Editing a minibinder against a thioredoxin domain-containing protein

The target is a thioredoxin domain-containing protein from Lactobacillales.

Target sequence: MTFQTDKITYQDAIKLGKDTAKVKVVEYYNLACPDALNYQEQFAFFLDPLIQTGQVQRILKHYDKTSPRLQKGNLVHDYIDYDNQEAAYTMADQYLRSQNDWARLDLDKVEAYLAQQGRVQQDNSELAARVFEEAQAVGVGAVPTVFIEDQAFVETVDPEAFKQAIMERI

Starting binder: MSERSRRRRRRKFTAERLERFLKLFKELYDEIVEKLSSSGDTSPEEVEELREAFLKHLEEYLEEYLA

Computed backbone of the complex, before any changes:
Amino acid sequence: MTFQTDKITYQDAIKLGKDTAKVKVVEYYNLACPDALNYQEQFAFFLDPLIQTGQVQRILKHYDKTSPRLQKGNLVHDYIDYDNQEAAYTMADQYLRSQNDWARLDLDKVEAYLAQQGRVQQDNSELAARVFEEAQAVGVGAVPTVFIEDQAFVETVDPEAFKQAIMERI
Amino acid sequence: MSERSRRRRRRKFTAERLERFLKLFKELYDEIVEKLSSSGDTSPEEVEELREAFLKHLEEYLEEYLA
Repeated sequence: MTFQTDKITYQDAIKLGKDTAKVKVVEYYNLACPDALNYQEQFAFFLDPLIQTGQVQRILKHYDKTSPRLQKGNLVHDYIDYDNQEAAYTMADQYLRSQNDWARLDLDKVEAYLAQQGRVQQDNSELAARVFEEAQAVGVGAVPTVFIEDQAFVETVDPEAFKQAIMERI
Repeated sequence: MSERSRRRRRRKFTAERLERFLKLFKELYDEIVEKLSSSGDTSPEEVEELREAFLKHLEEYLEEYLA
């Protein structure tokens, strides 16, 4: 097994849905990642009704990365107020879906972009370090990496396999 | 469209993609409803709530990507 899934936690994340949900979908991703946008566009609509009715909880973890593009996402992660979960998801979803407006800008221009939109830096360095250390301990490299318990989906998610993983556990 | 500045338009569905999406969504809904109904752990009211949630989210999704 290439992943240490027993090291996954439900902390330092944006949570959608009830803690009592039978199925946890734990997602490590970066807001500048194009594959993360593809995942969100394809699977958020599928999961949202299951979240609303209490079958699924999504646990979204922002994983800071070192590549030039993903470093822009690292900066945006530092502006998310994780203490306000609803607002945190709203901002994360907005910036993920609009990544082409900011992810190719130089870092100082991304910072200016956030400031112009009225965003306030939250200084999330300790949270970001904990998520980074957890992702490393689990064995996450590429983003997105999505776990349904011990089953992993890396970068490109096959819809039929994803459906089956959910159905096996509901 | 090949330009990356036009990625927003990549969210629009062709008729073929929309049909495949709707089929997959309906298959997932039908399978989940059948499993929950047959298990006896979910009341008919809860199953109807799930149905309504699915339809509402499908409508919202189509409005976002068809507009």

All structures and outcomes here were predicted by a model, not measured, and may not reflect real binding.

The first mutant, K35L, replaced a lysine in the binder's second helix. Its contacts were unknown, because the starting design could not be placed reliably on the target. Affinity was estimated to be lower than that of the starting design. The placement stayed uncertain, leaving the loss unexplained.

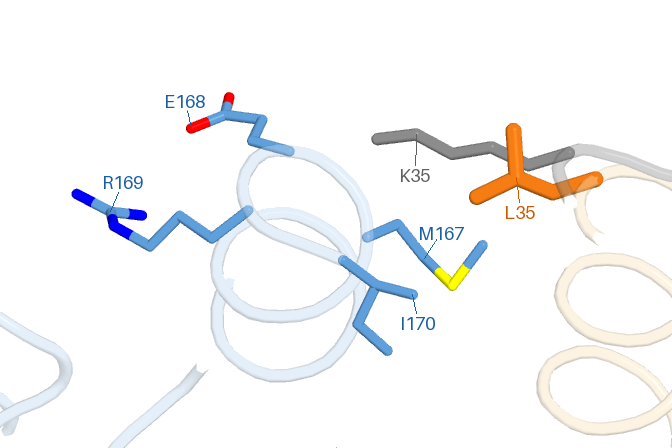
K35L is shown near target Met167 and Ile170, with the old side chain gray, the new one orange and target residues blue. Here and below, any dashes link polar atoms that lie close in one sampled model; the text follows the consensus of the predictions, so the two can differ.

L36F enlarged the neighboring leucine, whose partners were also unknown. The edit was predicted to be neutral for binding, and the aromatic ring brought no clearer placement.

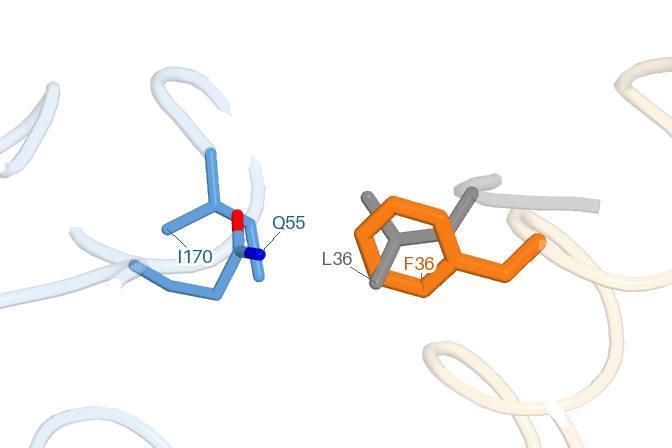
L36F is shown with target Gln55 and Ile170.

L24R put a positive charge in place of another second-helix leucine with no established contacts. In the model, this mutant performed like the starting design, and its position remained unresolved.

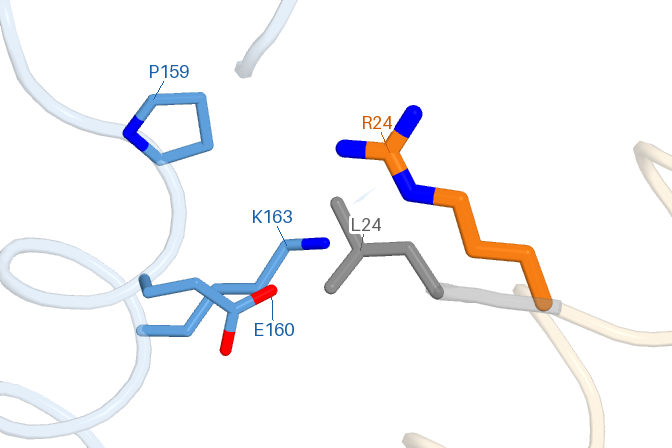
L24R is shown with target Pro159, Glu160 and Lys163.

Y61L replaced a third-helix tyrosine, again without known partners. It was classed as neutral for predicted affinity. Leu61 did rest against target Phe45, but the edit was not kept.

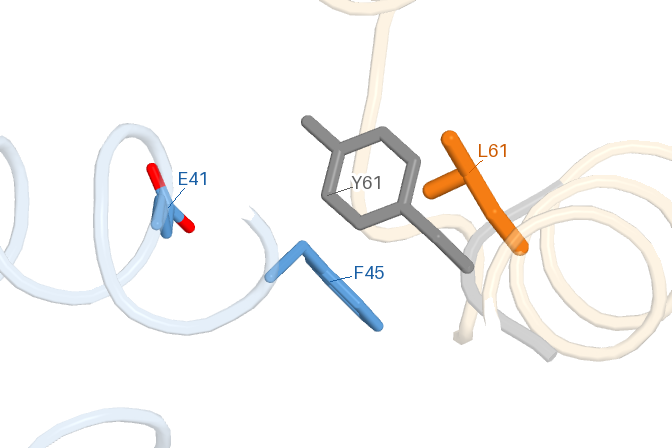
Y61L is shown with target Glu41 and Phe45.

L36V shortened the unplaced Leu36. Estimated affinity fell below that of the starting design. No reliable interface emerged, though valine's weaker preference for helices may have mattered.

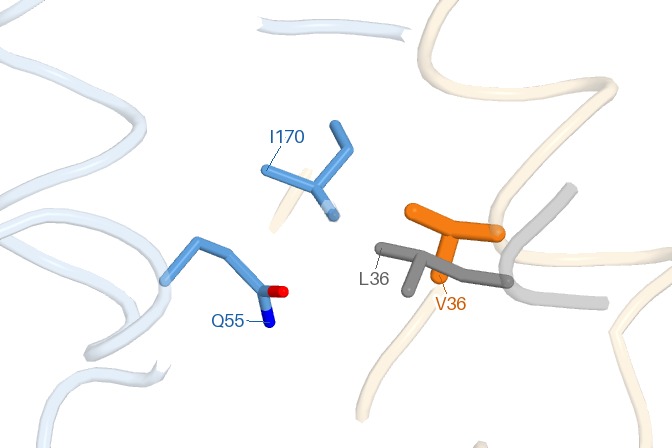
L36V is shown with target Gln55 and Ile170.

L50R swapped a third-helix leucine of unknown contacts for arginine. The computed effect on binding was destabilizing. With the binder still unplaced, no contact accounted for this.

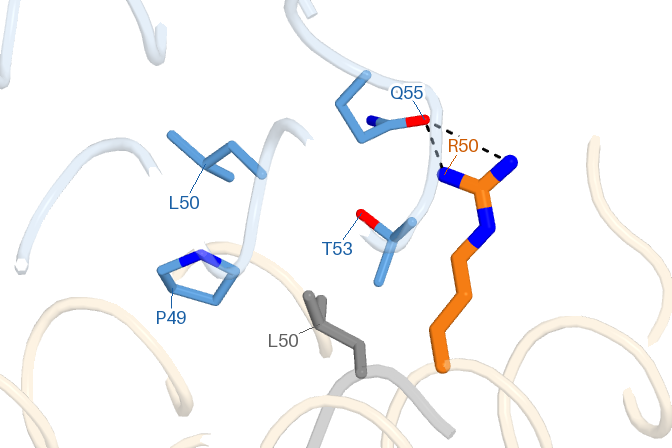
L50R is shown with target Pro49, Leu50 and Thr53.

D41N removed the charge from a binder loop aspartate that had no defined partner. The mutant was predicted to perform like the starting design, and its placement was still doubtful.

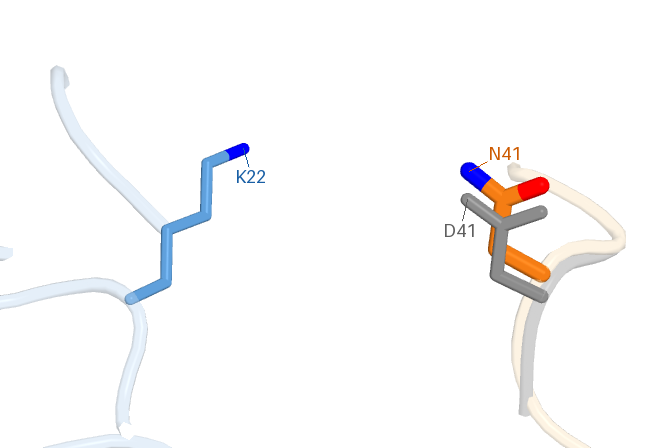
D41N is shown with target Lys22.

L28M exchanged a second-helix leucine, whose contacts were undetermined, for methionine. It was classed as enhancing predicted affinity and became the best design so far. The binder now took a defined position, with Met28 against target Phe46 and Lys163. The flexible, unbranched side chain probably fitted better between the ring and the lysine's hydrocarbon stem.

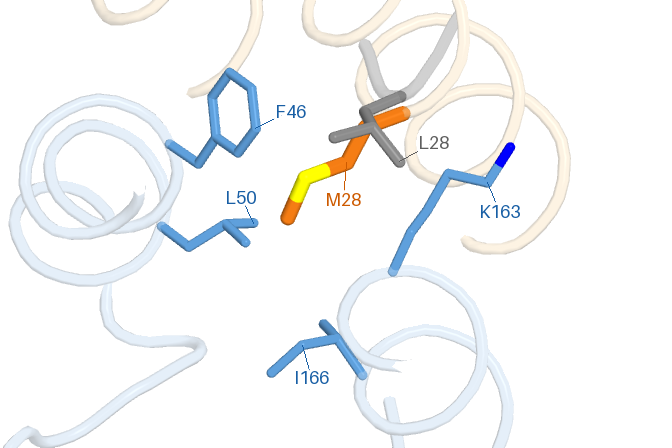
L28M is shown with target Phe46, Leu50 and Lys163.

R6W, added to that design, replaced a first-helix arginine that made no lasting contact with the target. Estimated affinity stayed close to that of the best design so far. The tryptophan found no partner either, and was set aside.

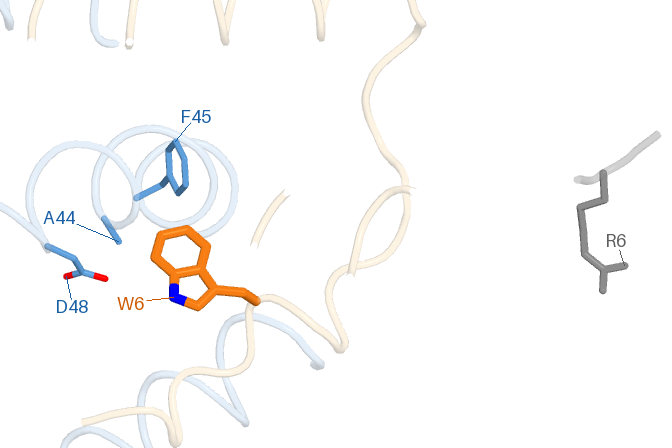
R6W is shown near target Phe45 and Asp48, with the old binder laid onto the new pose.

The next mutant was R10S+K12L+Y61F. Arg10 in the first helix and Lys12 in the following loop had no persistent target contacts, while Tyr61 lay on target Phe45. The combination was predicted to stabilize binding, and all three edits were kept. Leu12 reached target Glu41, Phe61 stayed on Phe45, and Ser10 remained free, while binder His57 lost its contact with Phe45. Added nonpolar packing may have helped, but no single edit could be credited.

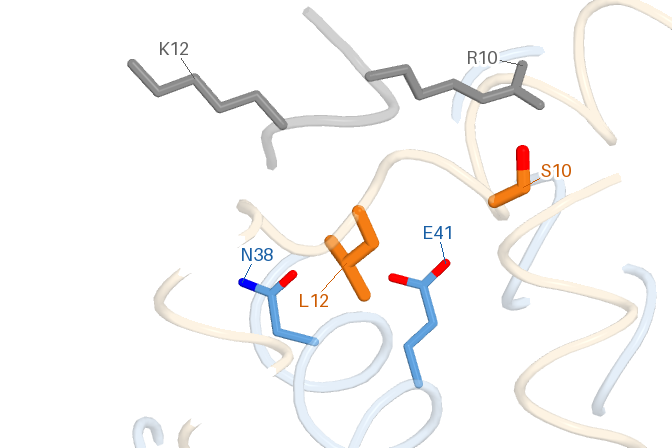
K12L and R10S are shown with target Asn38 and Glu41, with the old binder laid onto the new pose.

S5E+F21Y+M28R+L50A touched all three helices. Ser5 had no regular partner, but Phe21 met target Gln42, Phe45, Phe46 and Pro159. Met28 met target Phe46, Lys163 and Met167, and binder Leu50 met target Pro49 and Leu50. In the prediction, the mutant fell far short of the best design so far and could no longer be placed reliably. Plausible causes included burying a hydroxyl at position 21, putting a positive charge beside target Lys163, and losing bulk at position 50.

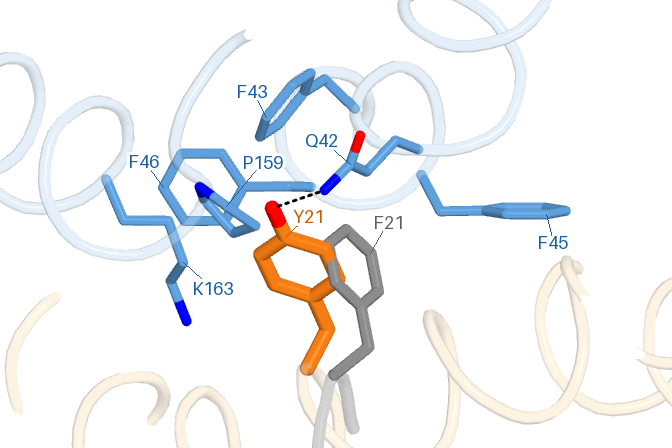
F21Y is shown with target Gln42, Phe45, Phe46 and Pro159.

F25H changed a second-helix phenylalanine that sat on target Phe45 and Phe46. It was classed as raising predicted affinity and was carried forward. His25 kept both contacts and added a hydrogen bond to the backbone of target Gln42. Binder Tyr29 also gained contact with Phe46, and His57 returned to Phe45. Histidine probably suited this spot because it could pack as a flat ring while satisfying a polar backbone group.

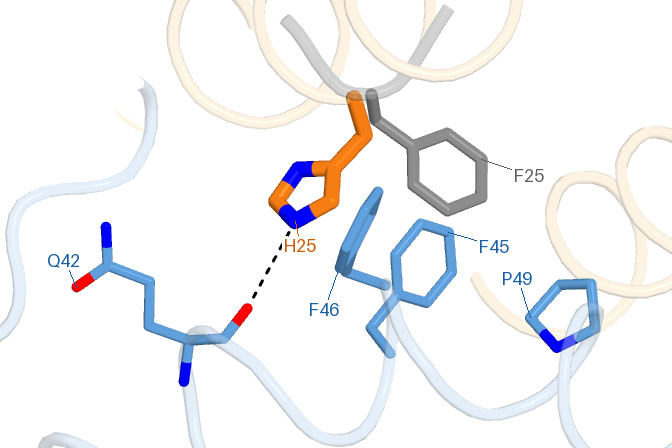
F25H is shown with target Gln42, Phe45 and Phe46.

H57T replaced a third-helix histidine that hydrogen-bonded to the backbone of target Phe45 and touched Phe45, Asp48 and Pro49. Affinity was estimated to exceed that of the best design so far, so the edit stayed. Thr57 still lay against Phe45 and Pro49, but hydrogen-bonded to target Gln52. Binder Ala53 also reached Gln52 and Glu31 reached target Met167, while Glu49 left target Thr53. The smaller side chain may have let the helices settle more snugly.

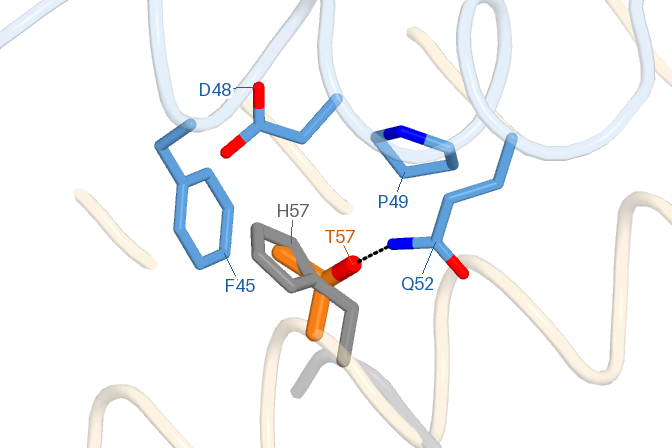
H57T is shown with target Phe45, Pro49 and Gln52.

R6W+R7F+T42Y+L50Y introduced four aromatic residues. Arg6, Arg7 and the loop residue Thr42 had no consistent target contacts, whereas Leu50 touched target Pro49, Leu50 and Thr53. The computed effect on binding was stabilizing, and all four were retained. Tyr42 reached target Gln55 and Ile170, and binder Ile32 also met Ile170. Tyr50 kept the contacts with Pro49 and Leu50, while binder Tyr29 lost its hold on target Phe46 and Pro49. Trp6 and Phe7 found no partners, and R6W alone had been predicted to be neutral. The new packing around Ile170 was thus a plausible source of the gain, though it was not tested separately.

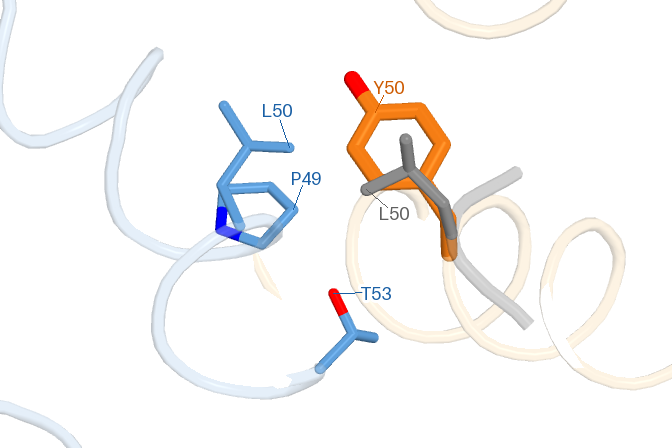
L50Y is shown with target Pro49, Leu50 and Thr53.

In F21L+L24R+A67S, the replaced Phe21 had rested on target Gln42 and Phe45, and Leu24 on target Pro159. The terminal Ala67 had no stable contact. The modelled mutant greatly underperformed the best design so far. Leu21 and Ser67 lacked steady contacts, and Arg24 only grazed Gln42 and Pro159. Binder Glu31 lost target Met167, and Ile32 traded target Ile170 for Leu50. Weaker packing along the second helix was the likely cause. L24R had seemed harmless earlier, but in a binder with no defined interface to disturb.

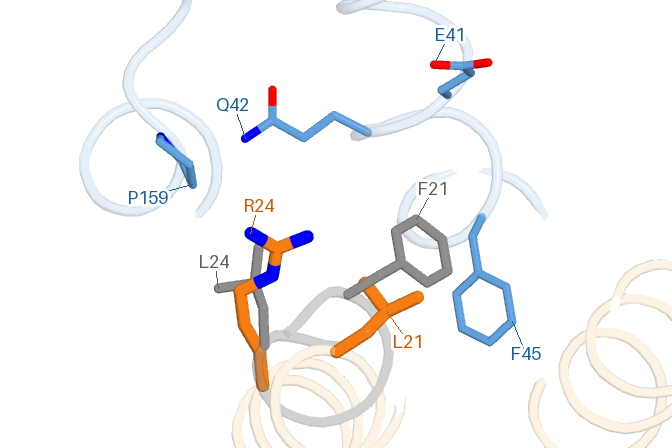
F21L and L24R are shown with target Gln42, Phe45 and Pro159.

L12F+F54W+L58S+F61L altered Leu12, which touched target Leu37 and Glu41, and three third-helix residues lying on target Phe45. Of these, Phe54 also touched Pro49. The mutant was classed as sharply reducing predicted affinity. Phe12 lost Leu37 and Trp54 lost Phe45, so larger side chains did not mean better packing. Ser58 and Leu61 still reached Phe45, but probably covered it less well. The individual effects could not be separated.

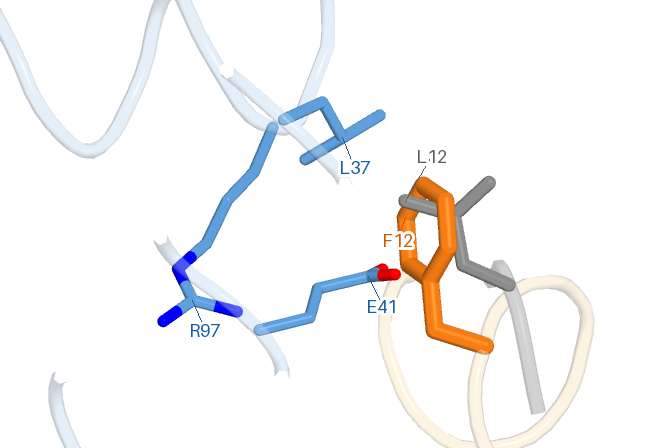
L12F is shown with target Leu37, Glu41 and Arg97.

F54A removed the ring that lay against target Phe45 and Pro49. Estimated affinity was far below that of the best design so far. Ala54 kept only Pro49, and the binder shifted, with Phe21 leaving target Gln42 and Leu24 leaving Pro159. New contacts, including a salt bridge from binder Asp41 to target Lys22, did not compensate. This single edit suggested that Phe54 anchored the wider interface.

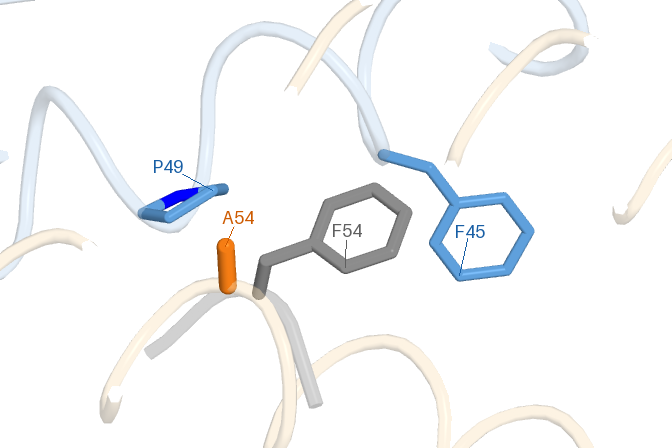
F54A is shown with target Phe45 and Pro49.

The best design overall combined R6W+R7F+R10S+K12L+F25H+L28M+T42Y+L50Y+H57T+Y61F. It was predicted to bind far better than the starting design, with a confidently modelled interface.

Final binder: MSERSWFRRSRLFTAERLERFLKLHKEMYDEIVEKLSSSGDYSPEEVEEYREAFLKTLEEFLEEYLA

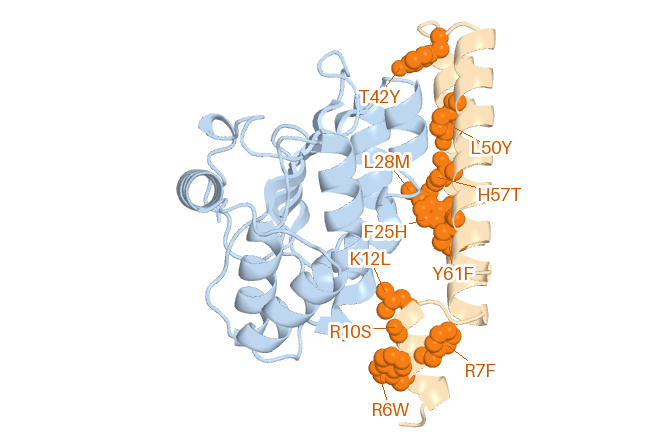
The final complex is shown with the target pale blue, the binder pale orange and the side chains that differ from the start as orange spheres.

The predictions favored a binder that covered target Phe45, Phe46 and Pro49 with closely fitted, mostly nonpolar side chains. Binder Phe21, Phe54, Leu58 and Phe61 surrounded Phe45, with the clearest evidence for the ring at position 54. Single edits supported flexible methionine at 28, a hydrogen-bonding ring at 25 and small threonine at 57. Around this center, binder Leu12, Leu24, Ile32, Tyr42 and Tyr50 extended the packing. Binder Arg17 and Glu31 formed salt bridges with target Glu41 and Lys163, although Glu31 also sat near the like-charged Glu160.

The predictions argued against shrinking Phe54. Less certainly, since these edits came in groups, they disfavored replacing Phe21, enlarging positions 12 and 54, trimming positions 50, 58 and 61, and placing arginine at 24 or 28.